Researcher: The target is a YebG family protein from Alteromonas.

Target sequence: MAITTQYVVTHKGVEKLVTTDKKEADQYDKMLDAADNLADYIHAKGIKLDDSVVEELTIMLSKNKDKISKIFKGATAESVLEDESAEVVKLQANG

Starting minibinder sequence: DSDLEGMSPADRRLVRMAEKLIAALKADGSEDSRMLAYAVALSLAIDTGNLAIYRRLKRMIES

Predicted complex (target, then binder):
């Protein structure tokens, strides 16, 4: 029998992540904070959508922030989608 | 019509939710709202692995 530590990240009382990796849990929790800030921004615009819709979409946005940032810095959507697991570098050019 | 073919029910629901948000951001009309709408479209394509969804939502933003 082994002792295992689990970190449980919740959002509004709902479990979103269970992990043994503390860094992953901390990063996920920070992601949820950013999602809440995005939801606040959407509500400040006067946009009236169901709270569950806003929550789900803002979490999606926050999870993808690094890839979205790459696009805003000049990466193409196609390159980010094709290089998701590998690297963003120009491996195609060495054909 | 066939952009959504083969997608899971969860992914189809996510697309419908994203379309609602994008329509509201488009109606707002500000540059910040338009940039967020593009971010929504891109993020959805990432989550679903479906570039056709990005193109569909981009067309909606730009129409």
């Amino acid at each position: 029998m082994a002792i295992t530590t689990q970190y449980v990240v919740t959002h509004k009382g709902v479990e979103k992540l269970v992990t043994t990796d503390k860094k992953e849990a901390d990063q996920y929790d920070k992601m949820l904070d950013a999602a809440d800030n995005l939801a606040d921004y959407i509500h400040a615009k006067g946009i009236k959508l169901d709270d569950s819709v806003v929550e789900e979409l803002t979490i999606m946005l926050s999870k993808n922030k690094d890839k979205i940032s790459k696009i805003f810095k000049g990466a193409t959507a196609e390159s980010v989608l094709e290089d998701e697991s590998a690297e963003v570098v120009k491996l195609q050019a060495n054909g | 019509d066939s952009d959504l073919e083969g997608m899971s029910p969860a992914d189809r629901r996510l697309v419908r939710m994203a379309e609602k948000l994008i329509a509201a951001l488009k109606a707002d009309g500000s540059e910040d709202s338009r940039m967020l709408a593009y971010a929504v479209a891109l993020s959805l394509a990432i989550d679903t692995g479906n570039l056709a969804i990005y193109r569909r939502l981009k067309r909606m933003i730009e129409s």

Modeller: All structures and outcomes here are predictions, and none has been checked by experiment.

Researcher: The first candidate is S43->I. In the binder's second helix, S43 lies against target M60, L61 and N64, hydrogen-bonding to N64 and the M60 backbone. What happens?

Modeller: It scores far below the start, which remains the running best. No reliable bound arrangement emerges, so I can only infer that isoleucine is too bulky for this spot.

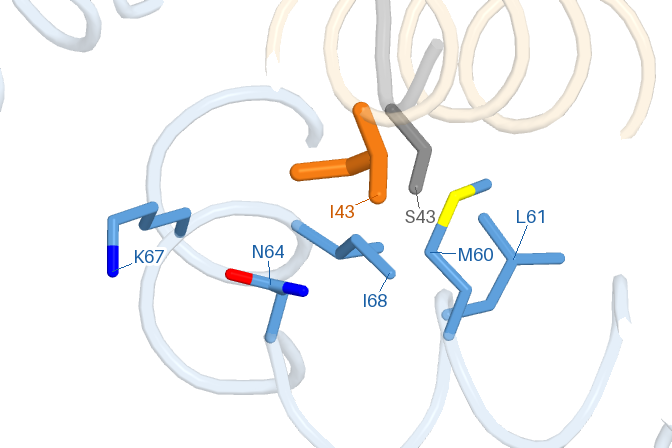
S43->I near target M60, L61, N64, K67 and I68, with the old side chain gray, the new one orange and target residues blue. The close-ups each come from a single predicted structure, whose polar contacts are dashed; the text follows the consensus of the predictions, so the two can differ.

Researcher: Next door, binder L44 rests on target M60. What about L44->A?

Modeller: That is expected to help, and it becomes the running best. Alanine only grazes M60, and binder L42 gains target K67, though binder L14 leaves target E56 and S43 loses its backbone bond to M60. A smaller residue may let the helix settle more comfortably.

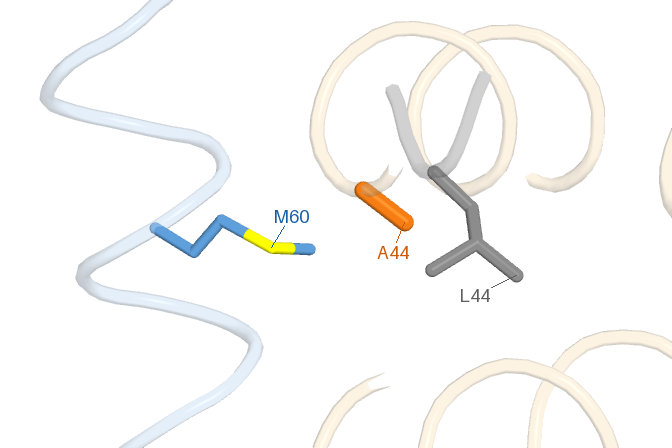
L44->A beside target M60.

Researcher: How do K20->Q and K58->R fare together? Binder K20 touches target L49, while K58 has no consistent partner.

Modeller: The calculation favors the pair, so both join the running best. Q20 just brushes L49, and R58 has no lasting contact in this candidate. The contacts don't explain the gain, and neither replacement can be credited alone.

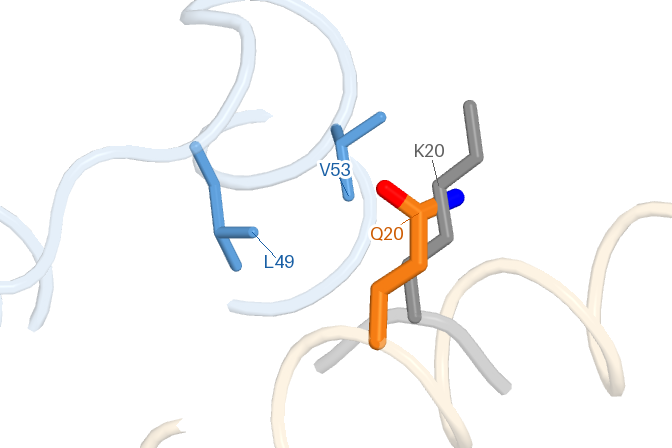
K20->Q near target L49 and V53.

Researcher: Binder D28 forms a salt bridge with target K45. What does D28->W do?

Modeller: It is strongly disfavored and is dropped. Tryptophan lies against target Y41, K45 and I47, but the salt bridge goes, as do the hydrogen bonds from binder S30 and S33 to K45. Added hydrophobic contact probably cannot repay the loss of that polar network.

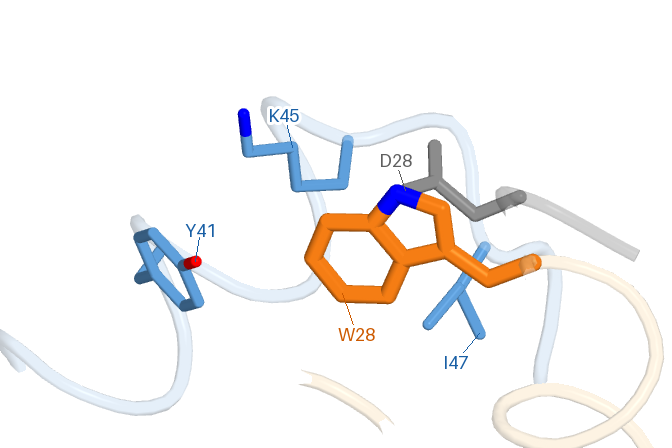
D28->W with target Y41, K45 and I47.

Researcher: And Q20->V, where the first helix's glutamine hardly reaches target L49?

Modeller: It scores below the running best, so glutamine stays. Valine does make firmer contact with L49, but its beta-branched side chain suits helices poorly, which may outweigh the packing.

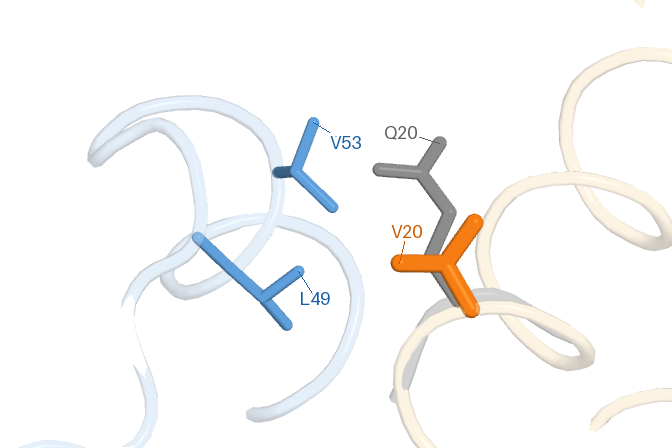
Q20->V near target L49 and V53.

Researcher: What if that same lightly touching glutamine changes by Q20->M?

Modeller: The result is about level, and it isn't kept. Methionine also meets target L49 and is comfortable in a helix, which suggests that extra contact here is worth little.

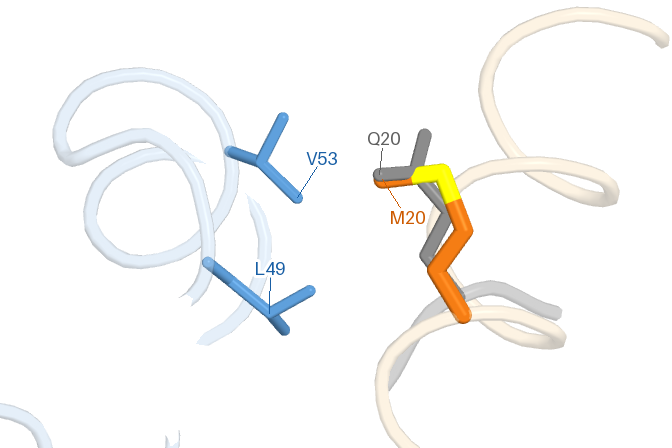
Q20->M near target L49 and V53.

Researcher: Binder D32 skims target Y41 and K45. How does D32->M compare?

Modeller: It scores about the same, leaving the running best unchanged. Methionine settles against Y41, while binder S30 and S33 switch their hydrogen bonds from K45 to Y41. The gains and losses may cancel.

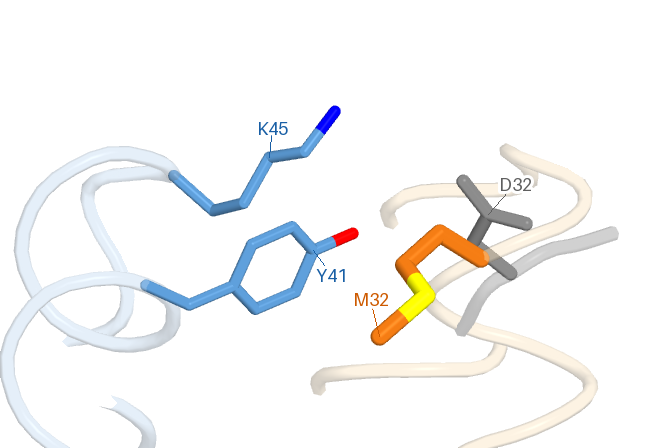
D32->M beside target Y41 and K45.

Researcher: Now take D32->T with S43->I. In the running best, D32 grazes target Y41 and K45, and S43 sits against target M60 and N64.

Modeller: This pair is expected to hurt badly, and neither is retained. T32 meets Y41, and I43 contacts target M60, L61, N64 and I68, but binder D47 loses its hydrogen bond to N64, and the binder's serines again leave K45. Crowding by isoleucine is the likelier cause, since S43->I alone is also strongly disfavored, though threonine may contribute.

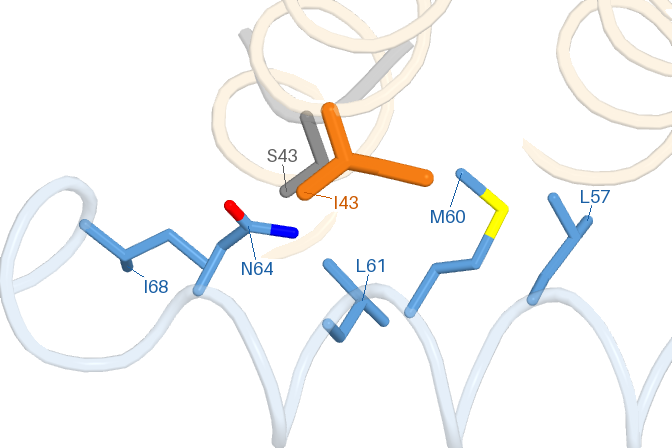
S43->I among target L57, M60, L61, N64 and I68.

Researcher: In the first helix, A24 touches target I47. What comes of A24->I?

Modeller: It falls far below the running best and is set aside. Isoleucine reaches target L49 as well as I47, yet binder L21 and L36 both lose target I42, and binder S30 loses its bond to target K45. The added bulk plausibly props the helices apart.

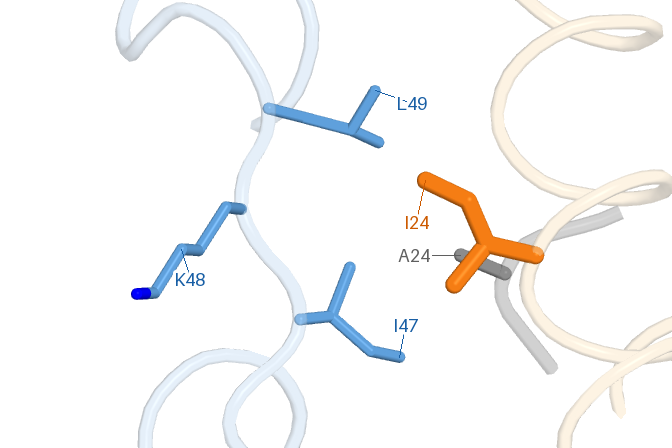
A24->I against target I47, K48 and L49.

Researcher: L51, in the binder's third helix, contacts target E78 and L81. What about L51->P?

Modeller: The calculation favors it, making this the new running best. Proline has no steady contact with the target, while binder L42 regains target K67 and binder L36 loses target I42. Those changes hardly explain the gain. Proline often fits near the start of a helix, so it may stiffen the binder's local shape.

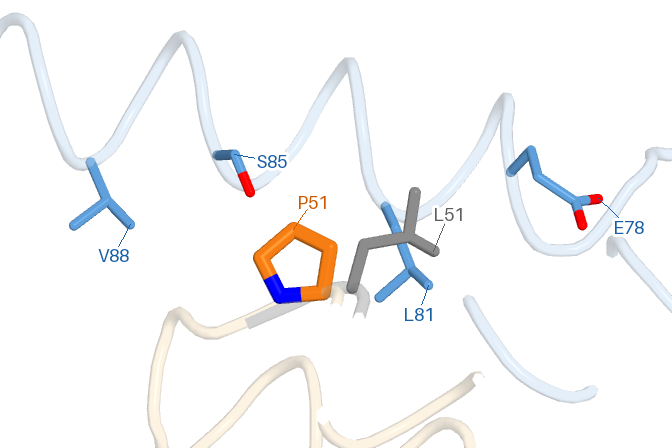
L51->P with target E78, L81, S85 and V88.

Researcher: Binder V40 leans on target L61. Does V40->I change anything?

Modeller: It is essentially a tie, and valine stays. Isoleucine keeps the L61 contact, with some repacking elsewhere. There seems to be room for another methyl group but little reward for it.

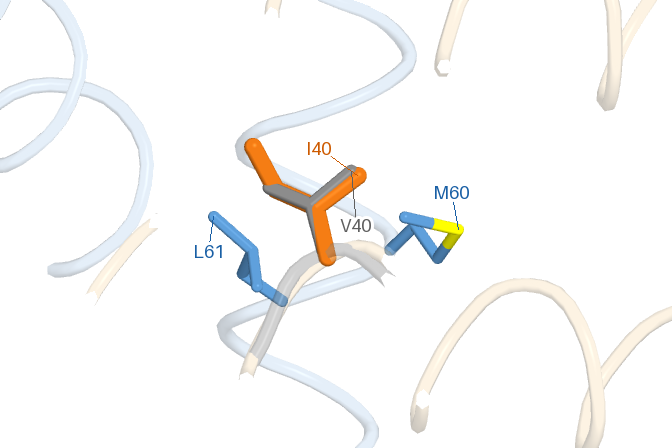
V40->I beside target M60 and L61.

Researcher: Consider A45->L with Y54->M. Binder A45 touches target L81, and Y54 lies across target A77 and L81.

Modeller: Together they are disfavored, so both are dropped. Neither new side chain holds a contact with the target, and binder L42 also loses L81. Looser packing on this patch is the likely cost, but the candidate cannot separate the two replacements.

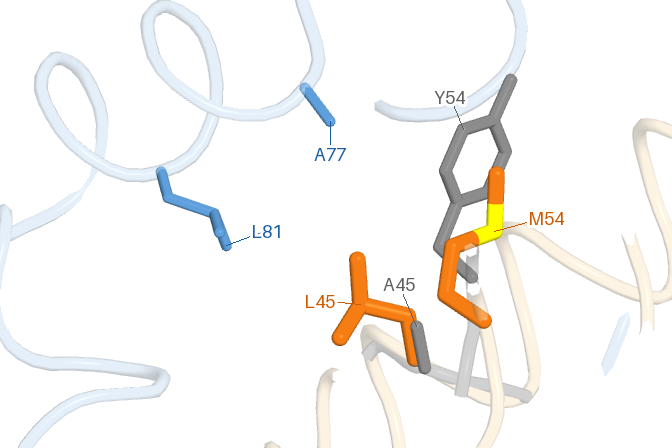
Y54->M and A45->L near target A77 and L81.

Researcher: What about Y54->V alone, replacing that same ring over target A77 and L81?

Modeller: It scores far below the running best, which keeps its tyrosine. Valine loses A77 and scarcely reaches L81. Since methionine loses these contacts too, the patch probably needs the reach and broad face of a ring.

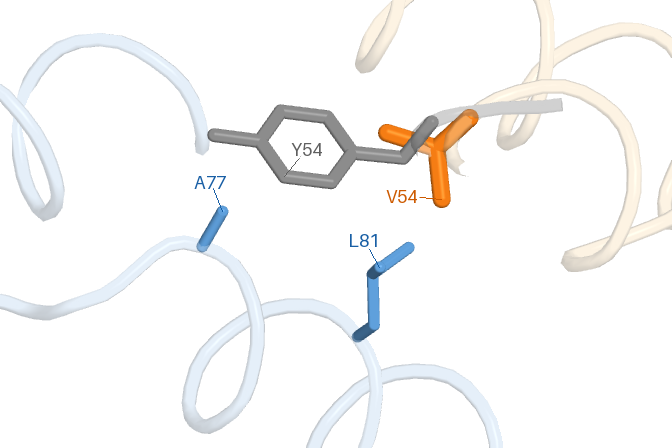
Y54->V near target A77 and L81.

Researcher: Binder R13 makes a salt bridge with target E56. How does R13->H fare?

Modeller: It is expected neither to help nor to hurt, and arginine remains. Histidine finds no regular partner, so the bridge appears dispensable, perhaps because water competes for exposed charges.

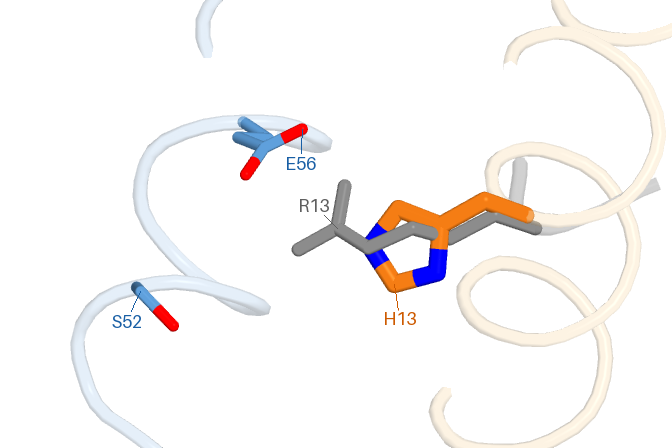
R13->H near target S52 and E56.

Researcher: Back at binder Q20, with its faint touch on target L49, what does Q20->W give?

Modeller: It comes out roughly even and isn't adopted. The ring rests on target V53 instead. As with methionine, a large side chain fits without benefit, suggesting a position on the interface's rim.

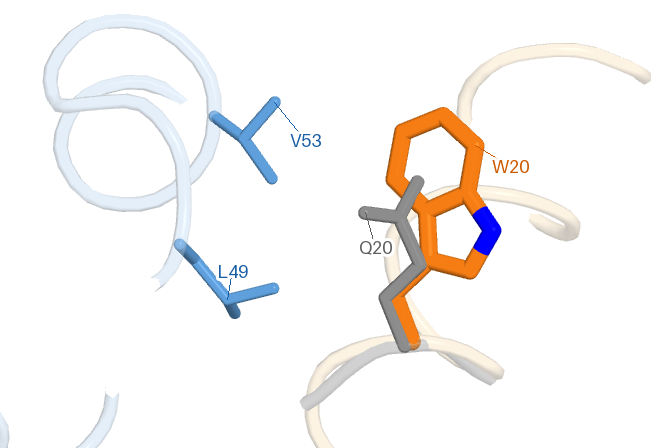
Q20->W near target L49 and V53.

Researcher: And A24->G, removing the binder methyl group that meets target I47?

Modeller: The calculation has no real preference, so alanine stays. Glycine makes only slight contact with I47, but binder L21 now reaches it and may compensate. Set beside isoleucine, this suggests that smallness matters more here than the methyl contact.

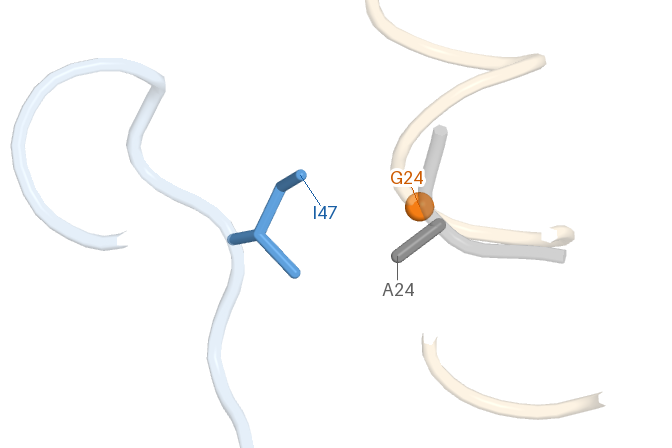
A24->G beside target I47.

Researcher: What happens with D32->S plus L36->A? Binder D32 now just brushes target Y41, while L36 nestles against target Y41 and L61.

Modeller: The combination is expected to hurt and isn't carried forward. S32 grazes target Y41 and K45, A36 loses touch with the target, and binder S30 loses its bond to K45. A gap left by the leucine is a plausible cause, though no candidate isolates it.

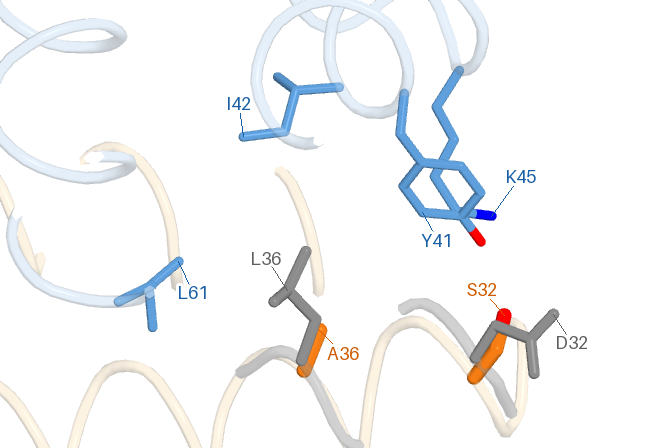
L36->A and D32->S with target Y41, I42, K45 and L61.

Researcher: S30, in a binder loop, hydrogen-bonds to target K45. What about S30->T?

Modeller: It scores on a par with the running best, which stands. Threonine makes the same bond, so either side chain's hydroxyl probably serves.

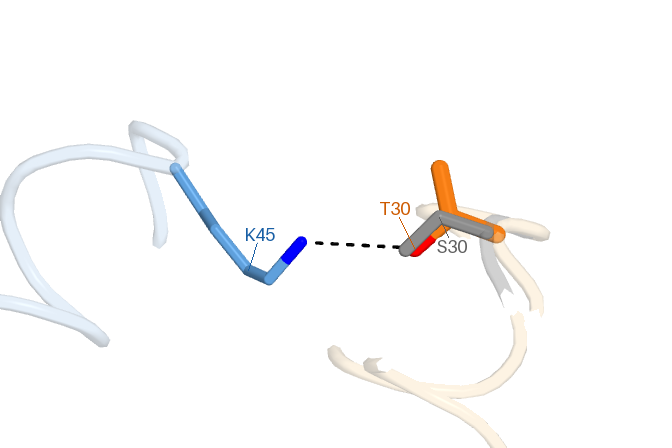
S30->T beside target K45.

Researcher: Which design is best overall?

Modeller: The one carrying L44->A, K20->Q, K58->R and L51->P. It scores far above the start and has a confidently predicted interface, in which binder R58 forms a salt bridge with target E78.

Its sequence: DSDLEGMSPADRRLVRMAEQLIAALKADGSEDSRMLAYAVALSAAIDTGNPAIYRRLRRMIES

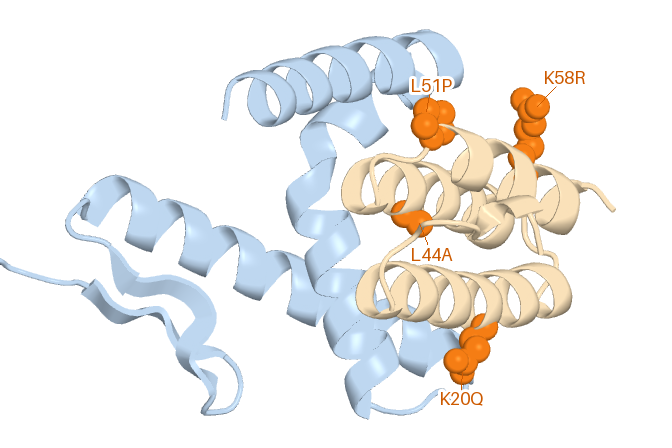
The whole final complex, with the target pale blue, the binder pale orange and side chains that differ from the start as orange spheres.

Researcher: What does this target want from a binder?

Modeller: The predictions favor a closely fitted hydrophobic face with polar anchors. Binder M17 and L21 cover the target around L57, L36 and V40 meet target L61, and L42 reaches target I68, I71 and their neighbors, although M17, L21 and L42 are never varied. An aromatic ring at binder 54 is favored over target A77 and L81. So is aspartate at 28, with hydroxyls at 30 and 33, around target K45, while binder D47 bonds to target N64.

The calculation prefers small residues at binder 24, 43 and 44, and proline over leucine at 51. Positions 13, 20 and 32 allow some variety. It disfavors bulk at 24 or 43, valine at 20 or 54, and trading the charge at 28 for a large ring. Extra contact alone is a poor guide to predicted binding, especially when it displaces the neighbors' contacts.